Biochemist: The target is an XRE-family HTH domain transcriptional regulator from Phyllobacterium.

Target sequence: MFAPYQLIRAARVALDLRQDELSERAGVSTRAVRQIENGYPVARSTMEQVQGALEEMGVTFVRGGKGYGPGMRLPTSIVARQKFNPC

Starting binder: QSIEESLKIILTNKDGKEKEVTLAELEKMDVSEYLSDEGGSNKILVPEQPVSLEELKEVKKKYEKKYKKSGKINYKLIINILKIYIAIYQ

Modelled complex:
Amino acid sequence: MFAPYQLIRAARVALDLRQDELSERAGVSTRAVRQIENGYPVARSTMEQVQGALEEMGVTFVRGGKGYGPGMRLPTSIVARQKFNPC
Amino acid sequence: QSIEESLKIILTNKDGKEKEVTLAELEKMDVSEYLSDEGGSNKILVPEQPVSLEELKEVKKKYEKKYKKSGKINYKLIINILKIYIAIYQ
């Protein structure tokens, strides 16, 4: 299941990544990242690469439930302190 | 009514225990158990009612001033959460 495009954009911002840094990590064009983040359709494989890169960097996308919309889970180090650092 | 009282996030400690808090509560609570590098996580949820992008930016600016004065980690956490919500709605 793919996350909503607004959450893809928010995840990139949370990781303190530029769009070109995310595109490099995902192995897609920066144009494709821009299209995804603005809600334009892209190939399924392109979405899999972009969302997969965000998930590898520690983001978990969660579905909405009763009383709340969809969201994402982020490691504390991303939210509280510093950019995500691959070890 | 204010976003400090209406926006809620879910903090999760390293033991997997969740606590739902507002930004106002985050400002006043001891957040140390939620800052551990050992498995702590936070859940950011889209609220059911829309939130004003302009109010988000105003409140972020307010907490940026507080952080500049005190350096308190609670404010840095709140600023980062607001940045994420701004990205959701922009």
């Amino acid at each position: 299941m793919f996350a909503p495009y607004q959450l893809i954009r928010a995840a990139r911002v949370a990781l303190d990544l530029r769009q070109d840094e995310l595109s490099e990590r995902a192995g897609v064009s920066t144009r494709a990242v821009r299209q995804i983040e603005n809600g334009y359709p892209v190939a399924r494989s392109t979405m899999e690469q972009v969302q997969g890169a965000l998930e590898e960097m520690g983001v978990t996308f969660v579905r909405g439930g009763k009383g709340y919309g969809p969201g994402m889970r982020l490691p504390t180090s991303i939210v509280a302190r510093q950019k995500f650092n691959p070890c | 009514q204010s976003i400090e009282e209406s926006l809620k996030i879910i903090l999760t400690n390293k033991d997997g225990k969740e606590k739902e808090v507002t930004l106002a509560e985050l400002e006043k609570m001891d957040v140390s158990e939620y800052l551990s590098d050992e498995g702590g996580s936070n859940k950011i949820l889209v609220p059911e009612q829309p939130v004003s992008l302009e109010e988000l930016k105003e409140v972020k600016k307010k907490y940026e001033k507080k952080y500049k004065k005190s350096g308190k980690i609670n404010y840095k956490l709140i600023i980062n959460i607001l940045k994420i919500y701004i990205a959701i709605y922009q």

Structures and effects on binding all come from computation, not experiment.

What happens when binder Leu45, in strand 3 against target Tyr68, changes to Glu?

Structural biologist: Predicted binding is stronger, and this becomes the parent sequence. Glu45 forms a salt bridge with target Arg73, replacing one from binder Glu18. The binder resettles, gaining hydrogen bonds from its Glu20 to target Tyr68 and from its Asn42 and Lys43 backbones to target Thr76. The benefit may come from this new seating as much as from the charge.

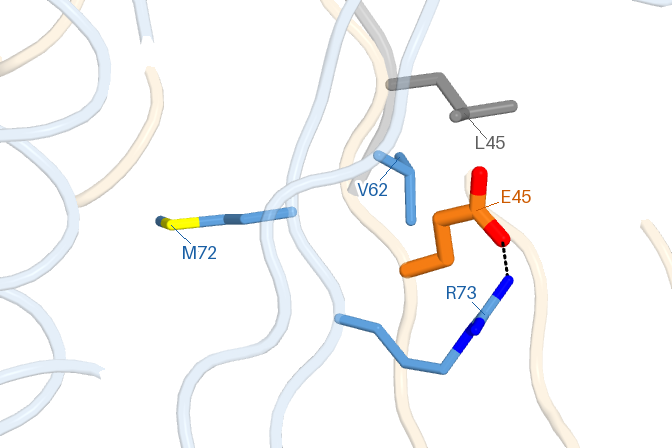
Leu45 to Glu near target Val62, Met72 and Arg73, with the old binder overlaid on the new pose, the old side chain gray, the new orange and target residues blue. Only one of the repeated predictions is pictured each time, with dashes for its possible hydrogen bonds; the discussion ignores those that don't recur across predictions.

Biochemist: Binder Tyr34, in helix 2, now only grazes target Thr76. What about Tyr34 to Gln?

Structural biologist: It ranks lower. Gln34 brushes target Thr76 and Ala80, but the binder moves and loses those new hydrogen bonds. Perhaps the ring supports the binder's own fold.

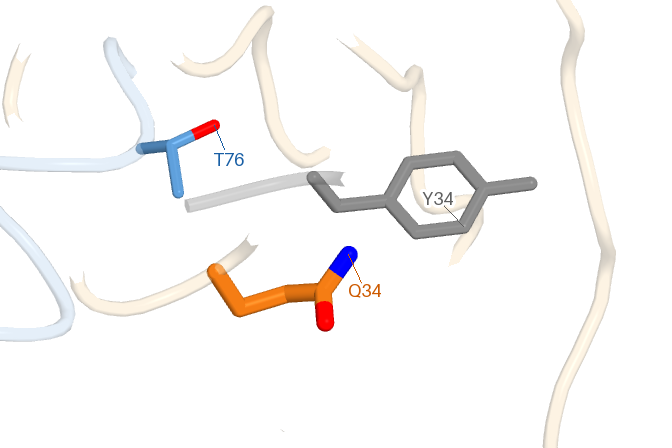
Tyr34 to Gln, with target Thr76.

Biochemist: And Ile88 to Met, in binder helix 4? Ile88 rests against target Leu7 and Ala10, with a backbone hydrogen bond to Arg9.

Structural biologist: Predicted binding is essentially unchanged, so Ile stays. Met keeps those contacts, suggesting that branching matters little here.

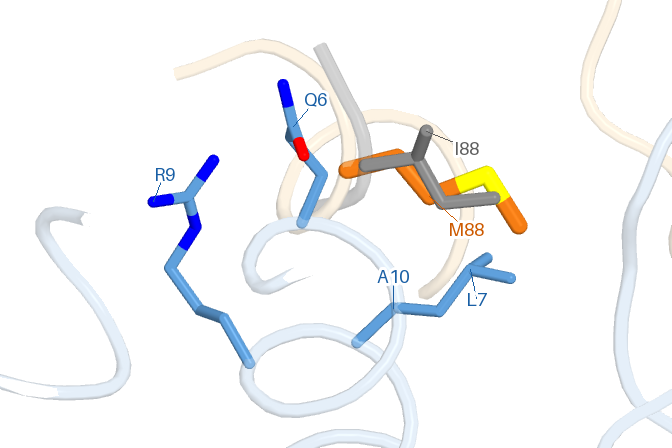
Ile88 to Met, with target Gln6, Leu7, Arg9 and Ala10.

Biochemist: Binder Leu35, in helix 2, leans on target Thr76. How does Leu35 to Phe fare?

Structural biologist: It is a poorer predicted binder. Phe still meets Thr76, but the binder slides, losing the hydrogen bonds gained with Glu45. The larger ring may not suit that seating.

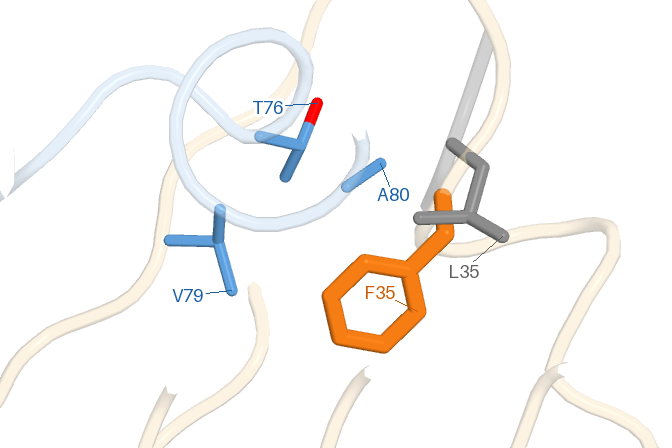
Leu35 to Phe, with target Thr76, Val79 and Ala80.

Biochemist: Binder Ala87, in helix 4, touches target Ala10 and Val13 and hydrogen-bonds to Arg9 through its backbone. What does Ala87 to Gln do?

Structural biologist: That is a predicted loss. The same contacts remain, so they don't explain it, though a long polar side chain may sit poorly against this nonpolar patch.

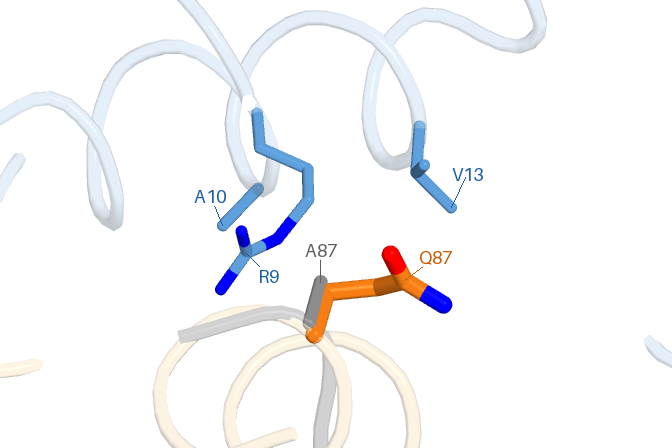
Ala87 to Gln, with target Arg9, Ala10 and Val13.

Biochemist: And Ala87 to Leu, against the same patch?

Structural biologist: It is predicted to bind more weakly. Leu additionally reaches target Phe84, but binder Ile88 loses its hold on target Arg9 and Ala10. Since polar and hydrophobic replacements both cost something, size is the likelier problem.

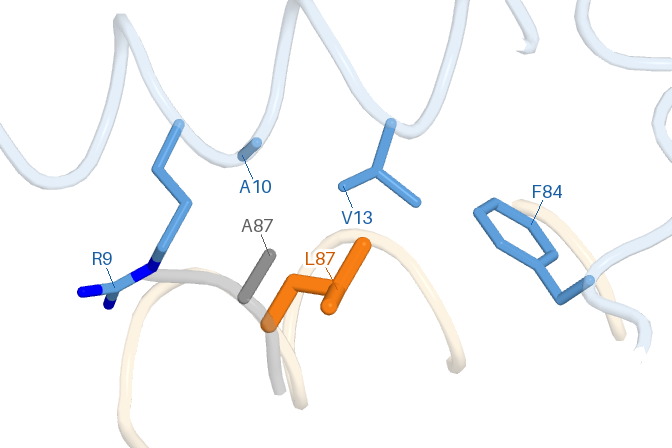
Ala87 to Leu, with target Arg9, Ala10, Val13 and Phe84.

Biochemist: In strand 3, binder Glu48 lies against target Leu7 and Pro70, pairing backbones with the proline. What about Glu48 to Asp?

Structural biologist: It ranks level with the parent sequence, which stands. Asp keeps the backbone bond and touches target Gly69 instead. Apparently Glu gains little from its extra reach.

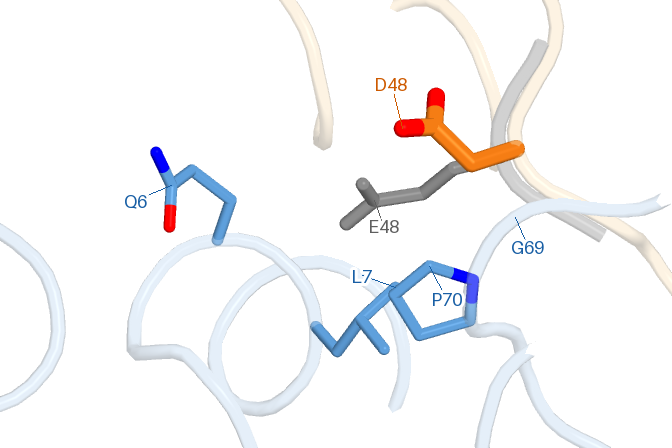
Glu48 to Asp, with target Gln6, Leu7, Gly69 and Pro70.

Biochemist: Binder Tyr67, in helix 3, makes no lasting contact with the target. What follows from Tyr67 to Asn?

Structural biologist: A large predicted loss. Asn makes none either, yet the binder repositions, losing the bonds from its Glu20, Asn42 and Lys43 to target Tyr68 and Thr76. Tyr67 may brace the fold, although the contacts cannot establish that.

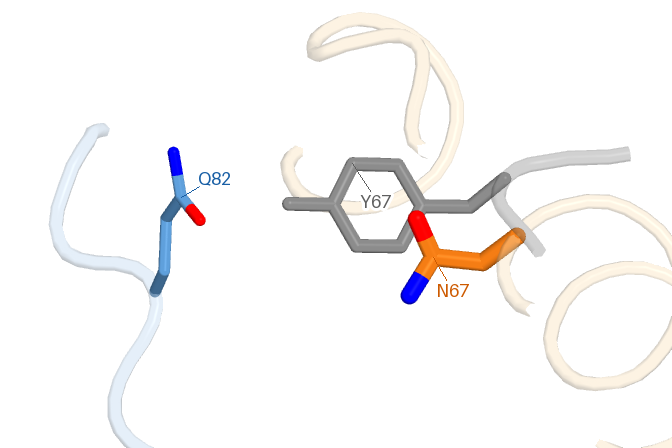
Tyr67 to Asn, with target Gln82.

Biochemist: What about Leu77 to Tyr in binder helix 4, where Leu meets target Val79 and Ala80?

Structural biologist: Predicted binding is weaker. Tyr touches both, but the binder moves and again gives up those hydrogen bonds. The cost may lie in that movement more than in the local fit.

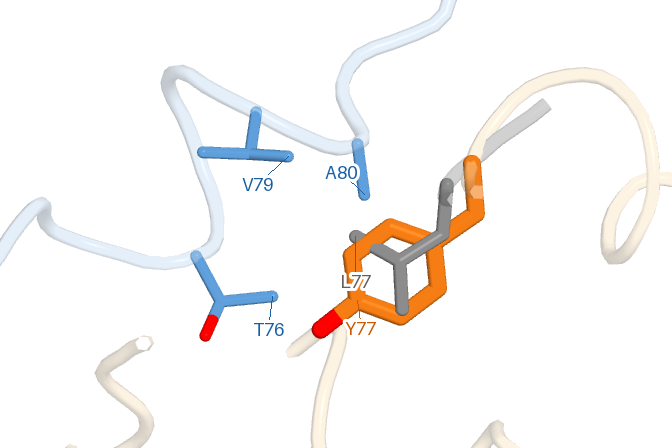
Leu77 to Tyr, with target Thr76, Val79 and Ala80.

Biochemist: Back at binder Glu48, beside target Leu7 and Pro70, how does Glu48 to Met do?

Structural biologist: It is a better predicted binder and becomes the parent sequence, with Glu45 retained. Met keeps those contacts and the backbone bond while adding target Gln6. An uncharged, flexible side chain probably suits the leucine and proline better than either acid does.

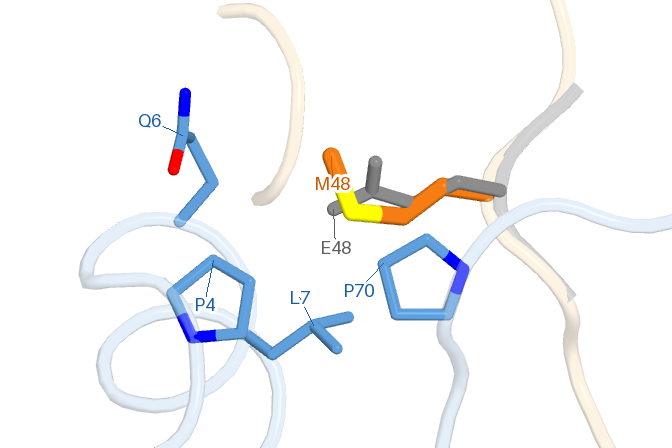
Glu48 to Met, with target Pro4, Gln6, Leu7 and Pro70.

Biochemist: Binder Ile88 still contacts target Leu7, Arg9 and Ala10. What does Ile88 to Ala give?

Structural biologist: No appreciable change in predicted binding, so it isn't kept. Ala loses Leu7 and Ala10 but preserves the backbone bond to Arg9. Taken with Met88, this suggests the side chain contributes little.

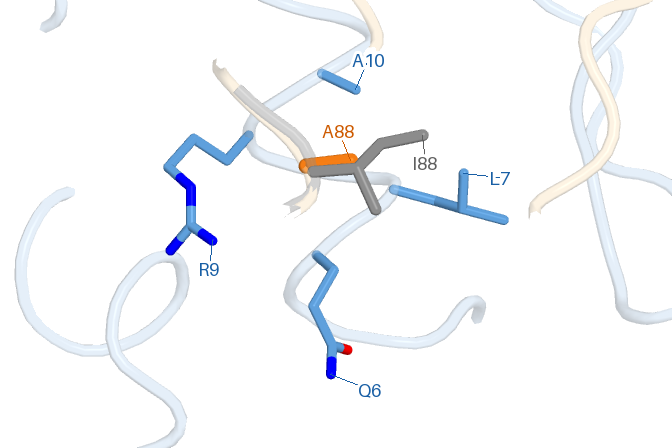
Ile88 to Ala, with target Gln6, Leu7, Arg9 and Ala10.

Biochemist: Binder Val46, in strand 3, touches target Met72 and pairs with its backbone. What about Val46 to Phe?

Structural biologist: The rank holds steady, and Val stays. Phe extends to target Leu74 and Val79, while binder Ile44 loses its side-chain contact with Leu74, so one contact may simply replace another.

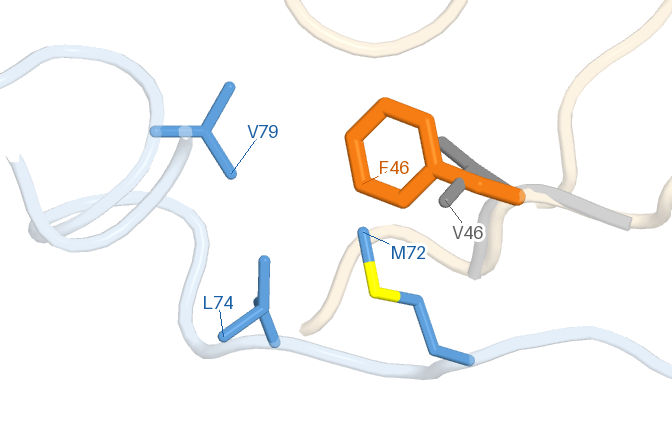
Val46 to Phe, with target Met72, Leu74 and Val79.

Biochemist: And Val46 to Ala, facing that same target Met72?

Structural biologist: This round is also a predicted tie, leaving Val in place. Ala gives up the side-chain contact but keeps the backbone bond. All three residues share that bond, so it is probably what counts.

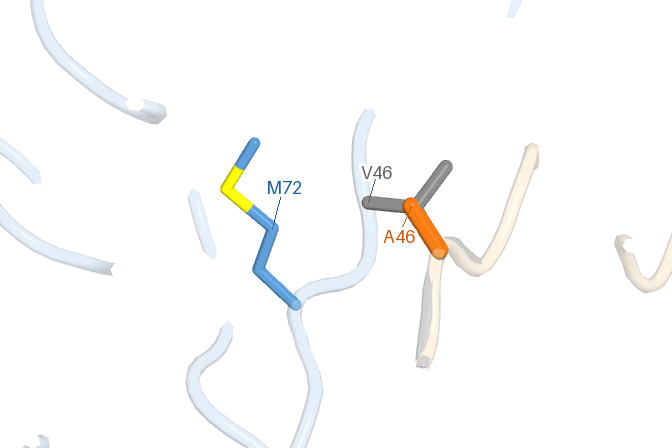
Val46 to Ala, with target Met72.

Biochemist: Binder Glu38 sits in a loop without consistently touching the target. What does Glu38 to Val do?

Structural biologist: Predicted binding is much the same, and the substitution is dropped. Val finds no regular partner either, so this charge seems dispensable.

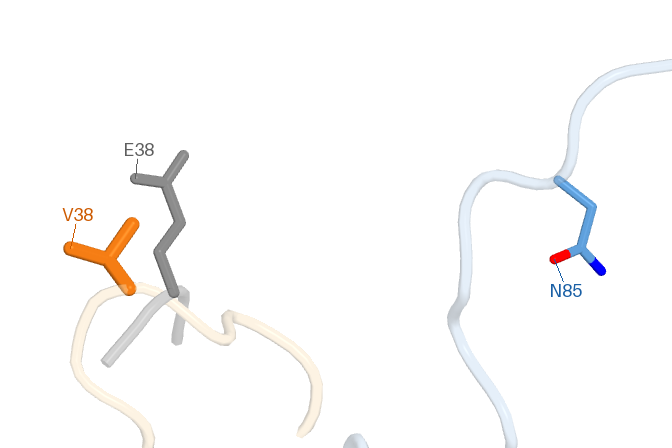
Glu38 to Val, with target Asn85.

Biochemist: With Met48 present, binder Leu77 contacts target Thr76, Val79 and Ala80. How does Leu77 to Tyr fare here?

Structural biologist: It ranks alongside the parent sequence and isn't adopted. Tyr keeps all three contacts, and this time the binder stays put. Its earlier cost may therefore depend on the surrounding sequence.

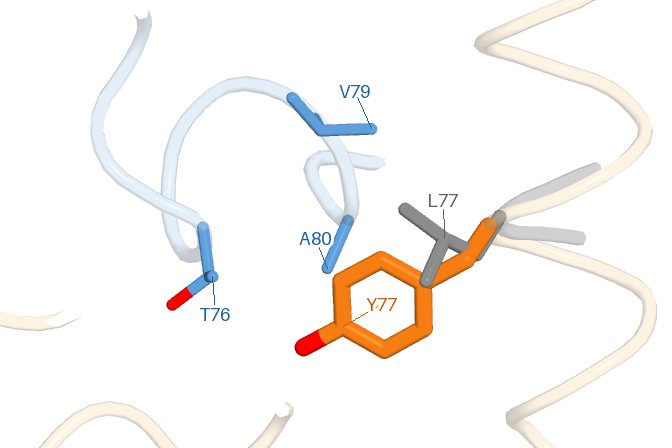
Leu77 to Tyr in the Met48 binder, with target Thr76, Val79 and Ala80.

Biochemist: Binder Glu45 lies against target Val62 and forms the salt bridge with Arg73. What about Glu45 to Phe?

Structural biologist: There is neither a predicted gain nor a loss, so Glu remains. Phe cannot form the bridge, but covers target Val62, Gly71, Met72 and Arg73. Broader packing may compensate, which suggests that engaging this surface matters more than being acidic.

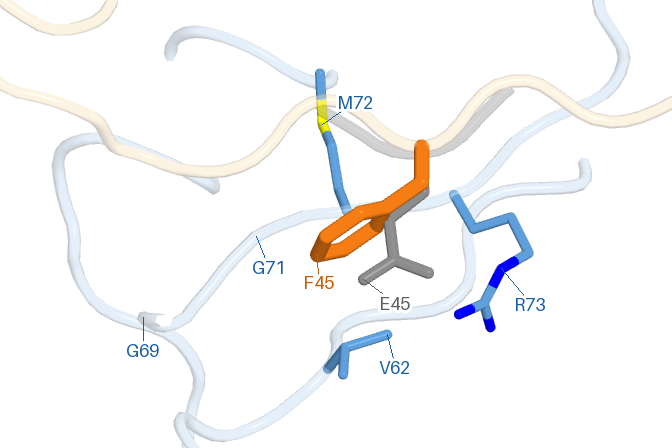
Glu45 to Phe, with target Val62, Gly69, Gly71, Met72 and Arg73.

Biochemist: Binder Ile44, in strand 3, touches target Leu74, Thr76 and Val79, with backbone bonds to the first two. And Ile44 to Val?

Structural biologist: It is predicted to bind about as tightly, and Ile is retained. Val keeps the backbone pairing with Leu74 and the packing against Thr76 and Val79, which apparently suffice.

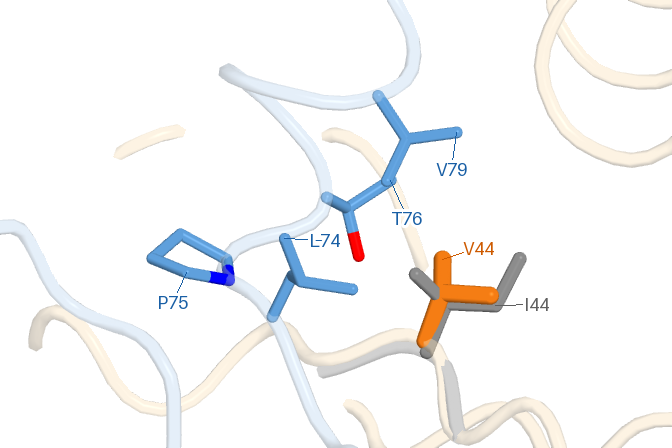
Ile44 to Val, with target Leu74, Pro75, Thr76 and Val79.

Biochemist: Which design ranks highest overall?

Structural biologist: The one combining Leu45 to Glu and Glu48 to Met. It ranks far above the start, and its interface is predicted with confidence.

Final binder: QSIEESLKIILTNKDGKEKEVTLAELEKMDVSEYLSDEGGSNKIEVPMQPVSLEELKEVKKKYEKKYKKSGKINYKLIINILKIYIAIYQ

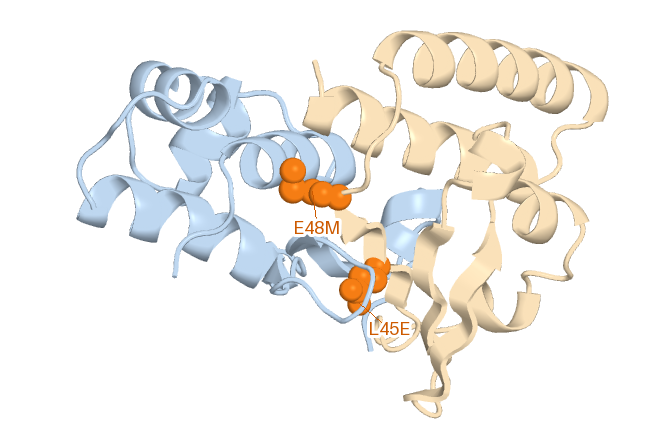
The final complex, with the target pale blue, the binder pale orange and the side chains that differ from the start as orange spheres.

Biochemist: What does this target want from a binder?

Structural biologist: The predictions favor a strand pairing with the target's backbone, with binder positions 42, 44, 46 and 48 bonding to target Thr76, Leu74, Met72 and Pro70. Along the binder's strand, they favor Glu or Phe at 45 against target Arg73, and Met over an acid at 48. Ile or Val serves at 44, and 46 accepts small or large hydrophobic residues.

Binder helix 4 supplies the other main contact, with Leu77, Asn80 and Ile84 around target Val79, and a small Ala87 against target Ala10 and Val13. The side chain at 88 matters less. In the binder, the predictions argue against enlarging Ala87 or Leu35, and against trading Tyr34 or especially Tyr67 for smaller polar residues, even though those tyrosines make little or no contact with the target.